An asparagine in a short loop, just ahead of a largely hydrophobic helix, is the landmark of this site on a carrier domain-containing protein from Xanthomonadales. The binder is an antibody Fv, numbered sequentially along each chain. Every structure and binding outcome described here is computed, not measured.

Target: MQGEHDVPGHTESIEALIIDILTRTSDPPAPVTKSTALLDLMNSIGMVIAMAEIQDALQVTLEPCSLIEAFQCATVADLAAIFEMSAHASSAPTEK

Starting design: VH: EVKLVESGGGLVQPGGSLTLSCATSGFTSNVHAEYWVRQTPEKRLEWVAYIISILDLIYYSDAVKGRFTISRDNAKNTLFLQMSRLKSEDTAVYYCARFKSSYLAYWGQGTSVTVSS VL: DVVMTQTPLSLPVSLGDQASISCRSSQSVTNSGGTSFLHWYLQKPGQSPKLLIYKGSNRASGVPDRFSGSGSGTDFTLKISRVEAEDLGVYFCSQSLGLDSFTFGGGTKLEIK

A model of the two together, with the target as the first chain:
């Protein structure tokens, strides 16, 4: 039963959402892919906004250490991996 | 389409106060990155303040720190600039503008503020 | 702050002429990946500024291909291959690299001879 909870493709699904958000928010001159360098898309303010848009779209709030890692990512794929880890943690039951 | 409309400009004496409003619409995101930019009588463009609404991040240029307050009513999609202790140097056309990517993609038509005795 | 310097301040032209406007920054506005955070705005008479070129060379939506941007580092150029009446106004360059917010050039007025 544990394997059914971690369906392959979560990173690809989150990755696709991130690619869609970045495409709409950065006006890229070429299609955004998983290997696209984030520094080619936006400045520091743009990155802050992109993180906020991704967190809102996924209904996830990154912990401070994960947010720091996200700002240091080189590529879209790296960023997707950080959000994938956070999305899995958020799906765990939380005690009131 | 994205639309921004400023209002609230006028003539005011030095030391006075004025509040500008900017009605915003046509966006597809809950994250609002919006600026006040002013154009002086010499036609120079200067950023004044900006807000990133969902994060409550607010920044001011050195020229206006401590005198101006930017805020946003997210329910009404209205950006504000409360200006106090106005100086003749604050005379300008004030634009609201919306950030996209790394630039100001959308601008209102501006509202004029004149500070004169 | 990054100081943006435009030349010329005024550029008189005849319709159909080529026009060239220069923008120089006090520091590089090109990041380590080679992307330039340098943008051009056009303010037509009686209007607000509108984005024309972003990230050095990319035309904003609806901008005709007679407009082109080029350059890197500290030196950038906007060219108009054939000036039309709707192109008249004041052109501003702007930078947005780093944590500082926008700084703008002083403007170049494109006007009829």
């Amino acid at each position: 039963m544990q394997g059914e909870h971690d369906v392959p493709g979560h990173t690809e699904s989150i990755e696709a959402l991130i690619i869609d958000i970045l495409t709409r928010t950065s006006d890229p001159p070429a299609p955004v892919t998983k290997s696209t360098a984030l520094l080619d898309l936006m400045n520091s303010i743009g990155m802050v906004i992109a993180m906020a848009e991704i967190q809102d779209a996924l209904q996830v709030t990154l912990e401070p250490c994960s947010l720091i890692e996200a700002f240091q990512c080189a590529t879209v794929a790296d960023l997707a991996a950080i959000f994938e880890m956070s999305a899995h943690a958020s799906s765990a039951p939380t005690e009131k | 389409e994205v639309k921004l409309v400023e209002s609230g400009g006028g003539l005011v004496q030095p030391g006075g106060s004025l509040t500008l409003s900017c009605a915003t619409s046509g966006f597809t995101s809950n994250v609002h990155a919006e600026y006040w930019v002013r154009q002086t009588p010499e036609k120079r463009l200067e950023w004044v303040a900006y807000i990133i609404s969902i994060l409550d991040l607010i920044y001011y240029s050195d020229a206006v720190k401590g005198r101006f307050t930017i805020s946003r009513d997210n329910a009404k999609n209205t950006l504000f600039l409360q200006m106090s202790r106005l100086k003749s140097e604050d005379t300008a056309v004030y634009y609201c503008a919306r950030f996209k990517s790394s630039y100001l993609a959308y601008w209102g038509q501006g509202t004029s503020v004149t500070v004169s005795s | 702050d990054v100081v943006m310097t435009q030349t010329p301040l005024s550029l008189p032209v005849s319709l159909g002429d080529q026009a060239s406007i220069s923008c120089r920054s006090s520091q590089s506005v090109t990041n380590s990946g080679g992307t330039s955070f340098l943008h051009w705005y056009l303010q037509k008479p009686g209007q607000s500024p509108k984005l024309l070129i972003y990230k050095g060379s990319n035309r904003a939506s609806g901008v005709p291909d007679r407009f082109s941007g080029s350059g890197s580092g500290t030196d950038f150029t906007l060219k108009i291959s054939r000036v039309e009446a709707e192109d008249l106004g004041v052109y501003f360059c702007s930078q947005s690299l780093g944590l500082d917010s926008f700084t703008f050039g002083g403007g170049t007025k494109l006007e009829i001879k």

The heavy-chain loops lie along the target's helix from Ile45 to Glu53 and reach its Asp27, while the light-chain loops meet the stretch from Leu39 to that asparagine, Asn43. Each mutant is compared with the baseline, the best design so far.

What does heavy-chain p.Thr28Tyr do in CDR-H1? Predicted binding is unchanged. Threonine only grazes the target's Arg24, and the larger tyrosine finds no steady partner, so this position seems peripheral.

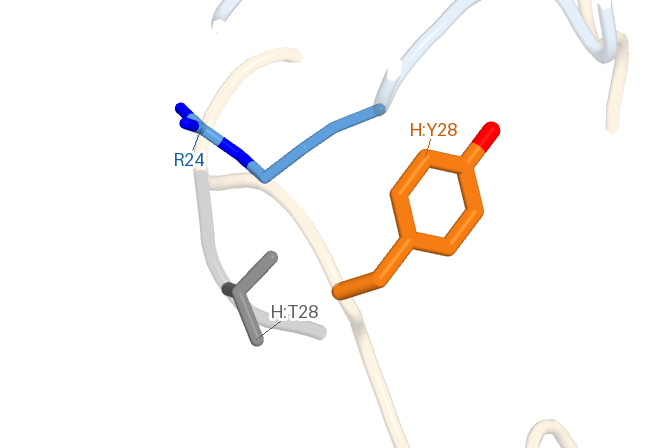
Heavy-chain p.Thr28Tyr near the target's Arg24, with the old side chain gray, the new one orange and target residues blue. Here and below, any dashes link polar atoms that lie close in one sampled model; the text goes by what most predictions agree on, which may be fewer bonds.

How does its neighbor respond to heavy-chain p.Ser29Ala? The mutant scores level with the baseline. Removing the hydroxyl costs a hydrogen bond to the target's Glu53, and heavy-chain Ser101 also loses bonds to the target's Thr25 and Ser26. These bonds appear dispensable.

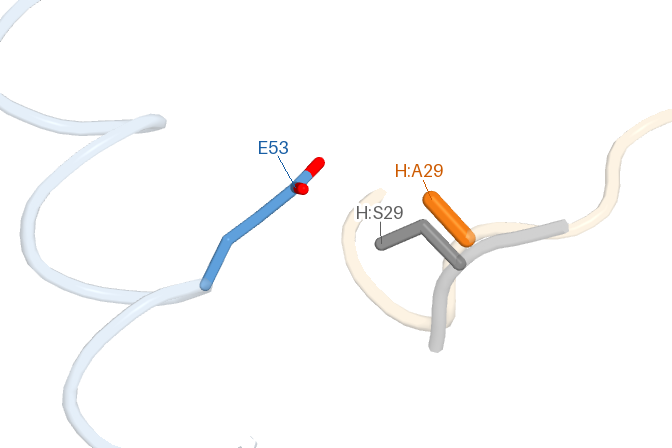
Heavy-chain p.Ser29Ala beside the target's Glu53.

And light-chain p.Tyr54Phe, in the framework? The prediction hardly moves. Phenylalanine cannot make tyrosine's hydrogen bond to the backbone of the target's Asp27, but it still rests against that residue, which may be enough.

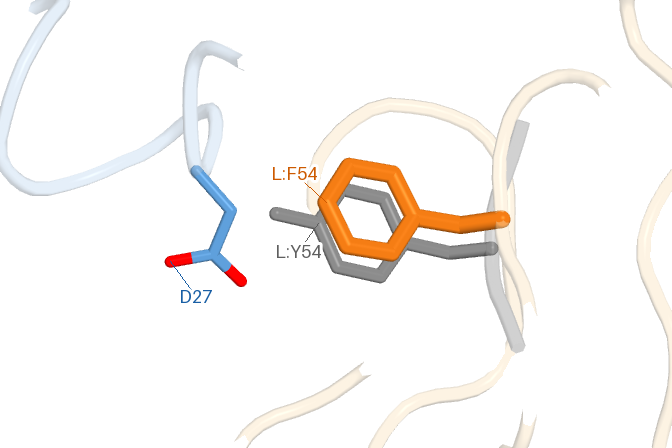
Light-chain p.Tyr54Phe beside the target's Asp27.

What happens when heavy-chain p.Ser102Asp puts a charge in CDR-H3? Predicted binding is improved, and this mutant becomes the baseline. Serine simply lies against the target's Asn43, whereas aspartate adds two hydrogen bonds to it, one from its own backbone and one to the asparagine's backbone. CDR-H3 gives up some other contacts, while CDR-H1 and CDR-H2 gain contacts with the target's Val48, Ala52 and Asp56. The benefit may come partly from this resettling.

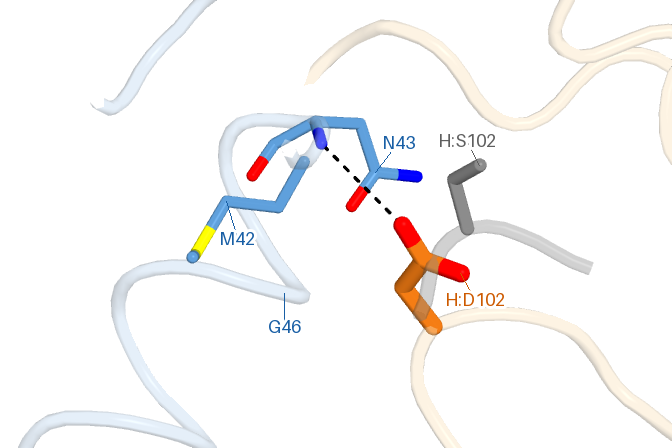
Heavy-chain p.Ser102Asp with the target's Met42, Asn43 and Gly46.

How does light-chain p.Thr35Asn fare in CDR-L1? It comes out ahead in the prediction and is carried forward. In the baseline, threonine only brushes the target's Asp40. Asparagine hydrogen-bonds to that residue's backbone, and light-chain Asn31 now does too. The longer amide probably reaches a partner that threonine misses.

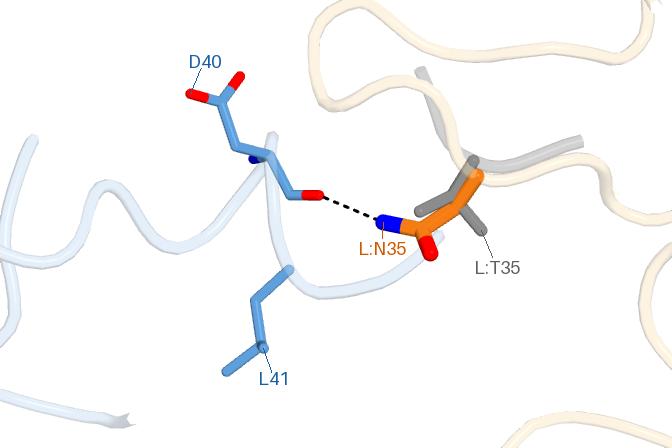
Light-chain p.Thr35Asn with the target's Asp40 and Leu41.

What comes of a ring in CDR-H2, with heavy-chain p.Leu55Tyr? Predicted binding stays about the same, so leucine remains. Tyrosine keeps leucine's contacts with the target's Val48 and Ala52, reaches Gln55 and Leu67, and hydrogen-bonds to Gln55 and the Ala52 backbone. More contacts need not mean a better design.

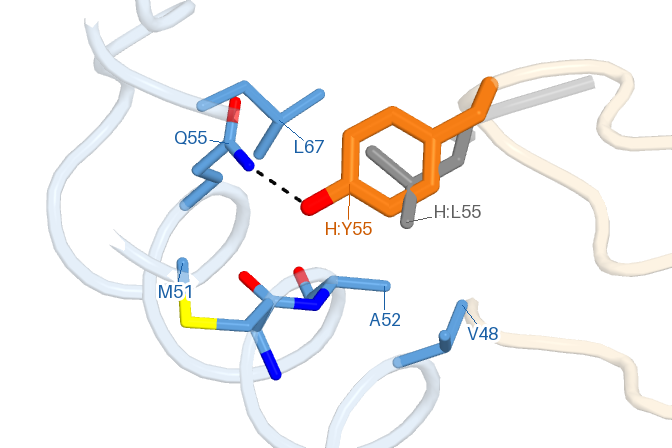
Heavy-chain p.Leu55Tyr with the target's Val48, Ala52, Gln55 and Leu67.

What about one extra carbon in CDR-H1, through heavy-chain p.Val31Leu? The mutant scores far below the baseline. Valine fits against the target's Ala52 and Glu53, but leucine retains only Ala52. Neighboring heavy-chain residues lose their hydrogen bonds to the target's Glu53 and Asp56 and a contact with Ile49. The longer side chain likely pries the loop off the helix.

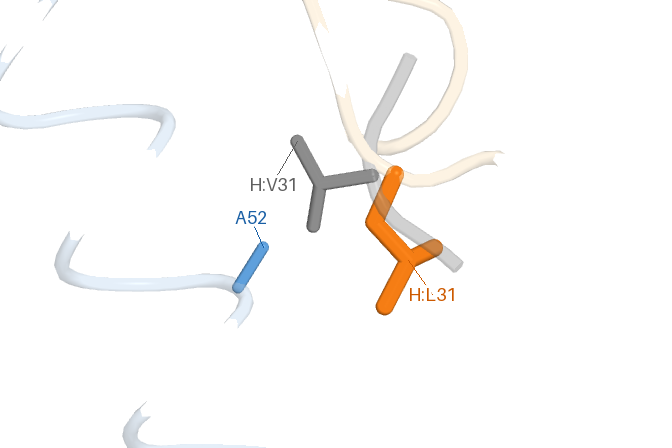
Heavy-chain p.Val31Leu at the target's Ala52, with the old binder laid onto the new pose.

What follows from shortening a CDR-L1 side chain with light-chain p.Asn31Ser? The substitution is predicted to impair binding. Asparagine hydrogen-bonds to the backbone of the target's Leu39 and Asp40. Serine, though polar, makes only glancing contact with them and seems too short to replace the amide.

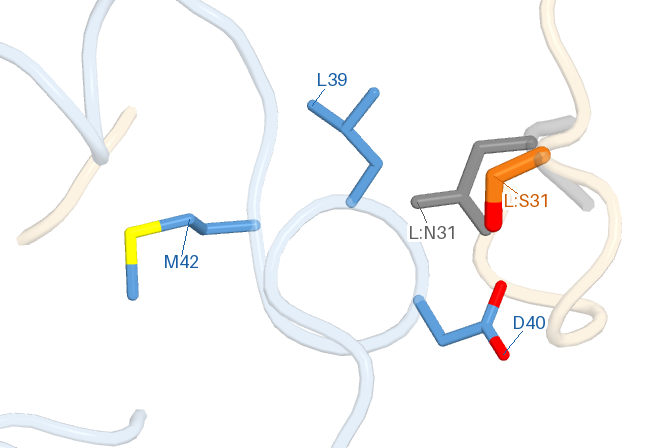
Light-chain p.Asn31Ser with the target's Leu39, Asp40 and Met42.

How does CDR-H3 take heavy-chain p.Ser101Gly? The prediction shows no real difference. Serine's hydrogen bond to the backbone of the target's Thr25 disappears, and glycine merely skims Ile49. A new backbone bond between light-chain Leu97 and the target's Ser44 may compensate.

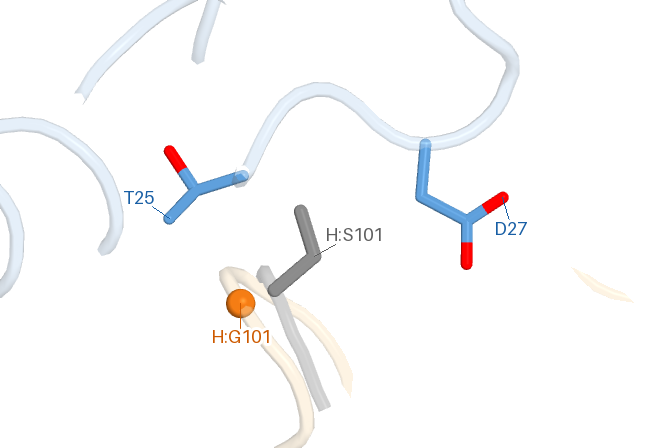
Heavy-chain p.Ser101Gly with the target's Thr25 and Asp27.

What does a methyl group do in CDR-L1, with light-chain p.Gly33Ala? This mutant ties with the baseline. Alanine sits against the target's Asp40, which glycine scarcely reaches, but a methyl presumably has little to offer an acidic residue.

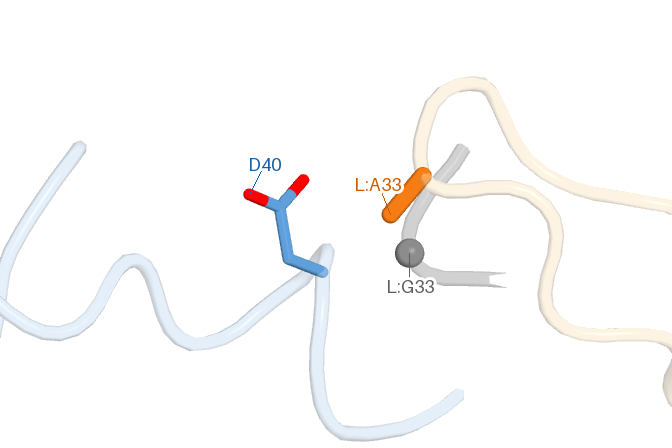
Light-chain p.Gly33Ala beside the target's Asp40.

Back in CDR-H2, how does heavy-chain p.Leu55His compare? Predicted binding is reduced. Histidine touches the target's Ala52 and Gln55 but leaves Val48, and CDR-H3 loses a hydrogen bond to the target's Asn43. Leucine and tyrosine both cover Val48, suggesting that this hydrophobic spot is poorly served by a small polar ring.

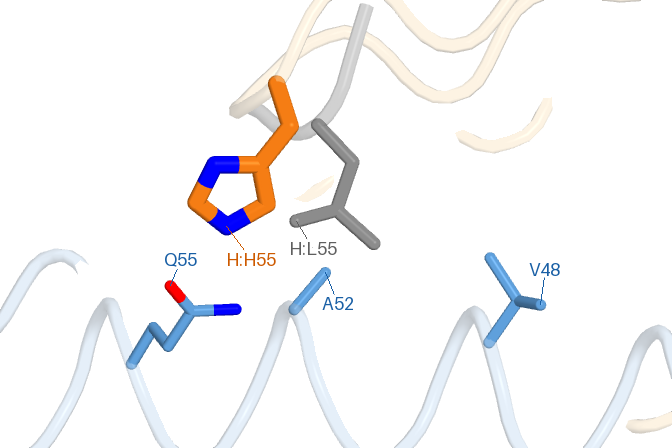
Heavy-chain p.Leu55His with the target's Val48, Ala52 and Gln55.

What if heavy-chain p.Asp102Ser restores the original CDR-H3 residue? It comes out behind in the prediction. The backbone hydrogen bond to the target's Asn43 goes, leaving only a faint contact. Some earlier contacts return, but heavy-chain Ile52, Leu55 and Leu57 all leave the target's Val48. Aspartate thus appears to influence how the neighboring loop sits.

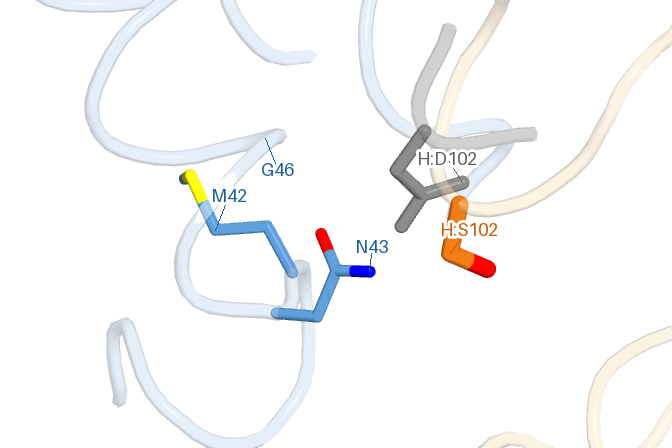
Heavy-chain p.Asp102Ser with the target's Met42, Asn43 and Gly46.

And heavy-chain p.Asp102Asn, which keeps the shape without the charge? This scores below the baseline. Asparagine hydrogen-bonds to the backbone of the target's Leu41 and Asn43 and touches Met42, yet aspartate's backbone-mediated bond is gone, and heavy-chain Leu55 and Leu57 again leave the target's Val48. Since neither neutral residue matches aspartate, the carboxylate probably matters, although no salt bridge explains why.

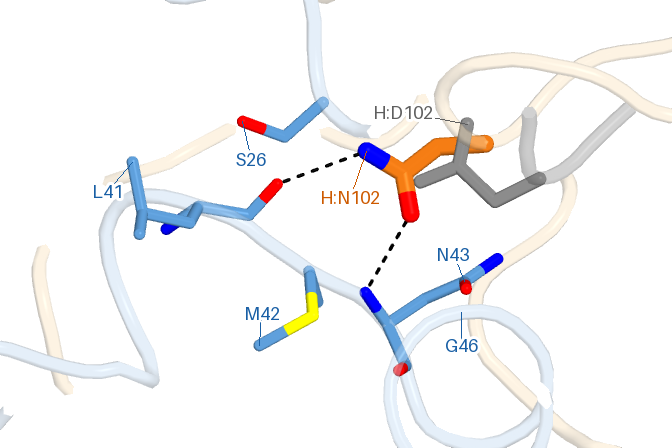
Heavy-chain p.Asp102Asn with the target's Leu41, Met42 and Asn43.

What does a bulky residue do in CDR-L1, with light-chain p.Asn31Trp? Predicted binding is sharply reduced. Tryptophan leans on the target's Leu39 and Asn43 but forfeits the backbone bonds to Leu39 and Asp40, and heavy-chain Asp102 loses its bond to Asn43. Like serine, it lacks the amide, and its bulk may also disturb the fit nearby.

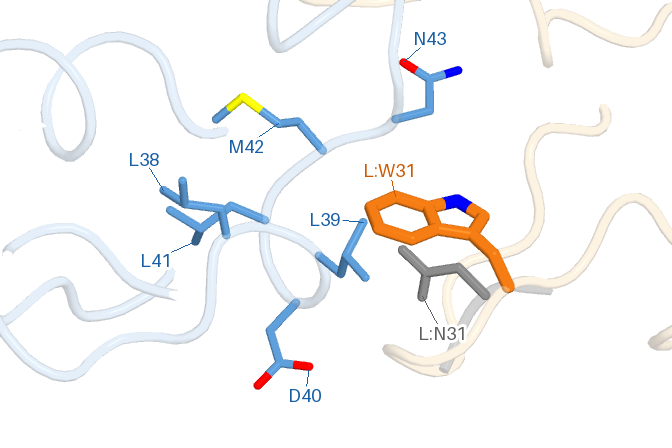
Light-chain p.Asn31Trp with the target's Leu39, Asp40 and Asn43.

How does light-chain p.Ser96Asp play out in CDR-L3? The substitution is predicted to improve binding and is kept. Both residues hydrogen-bond to the target's Asn43 through their own backbone, and the only gain is a distant contact between heavy-chain Leu55 and the target's Leu67. The contacts leave this improvement largely unexplained.

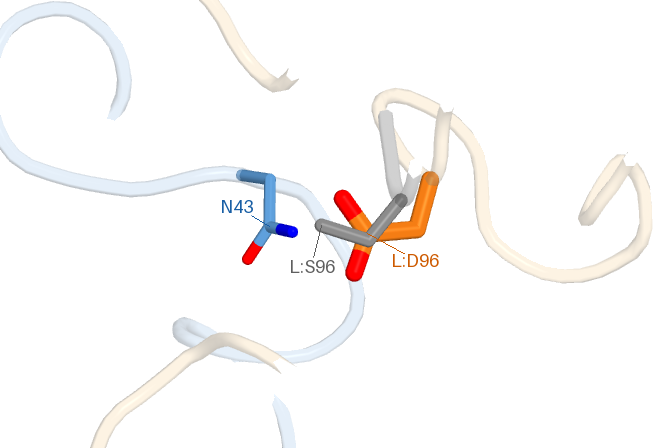
Light-chain p.Ser96Asp beside the target's Asn43.

The best design overall combines heavy-chain p.Ser102Asp with light-chain p.Thr35Asn and p.Ser96Asp. It scores far above the starting design in the prediction, and its interface is modelled with moderate confidence.

Final design: VH: EVKLVESGGGLVQPGGSLTLSCATSGFTSNVHAEYWVRQTPEKRLEWVAYIISILDLIYYSDAVKGRFTISRDNAKNTLFLQMSRLKSEDTAVYYCARFKSDYLAYWGQGTSVTVSS VL: DVVMTQTPLSLPVSLGDQASISCRSSQSVTNSGGNSFLHWYLQKPGQSPKLLIYKGSNRASGVPDRFSGSGSGTDFTLKISRVEAEDLGVYFCSQDLGLDSFTFGGGTKLEIK

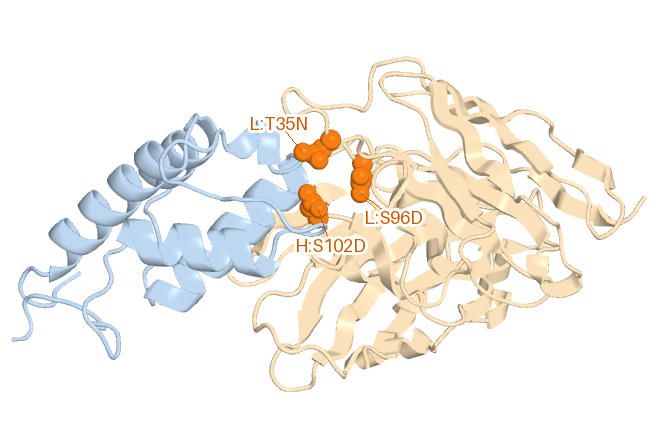
The final complex, with the target pale blue, the binder pale orange and side chains that differ from the start as orange spheres.

What, then, does this target want? Around its Asn43, the predictions favor aspartate at heavy-chain 102 and light-chain 96. Along the backbone of its Leu39 and Asp40, they favor asparagine at light-chain 31 and 35. Its helix, with Ile45, Val48, Ile49 and Ala52, takes a hydrophobic surface, including a compact valine at heavy-chain 31 and leucine or tyrosine at heavy-chain 55. Heavy-chain Lys100 forms a salt bridge with the target's Asp27, though no mutant tests its value.

The substitutions tried at heavy-chain 28, 29 and 101 and light-chain 33 and 54 make little predicted difference. Above all, the predictions argue against leucine at heavy-chain 31 and tryptophan at light-chain 31. They also disfavor serine at light-chain 31, histidine at heavy-chain 55, and serine or asparagine at heavy-chain 102.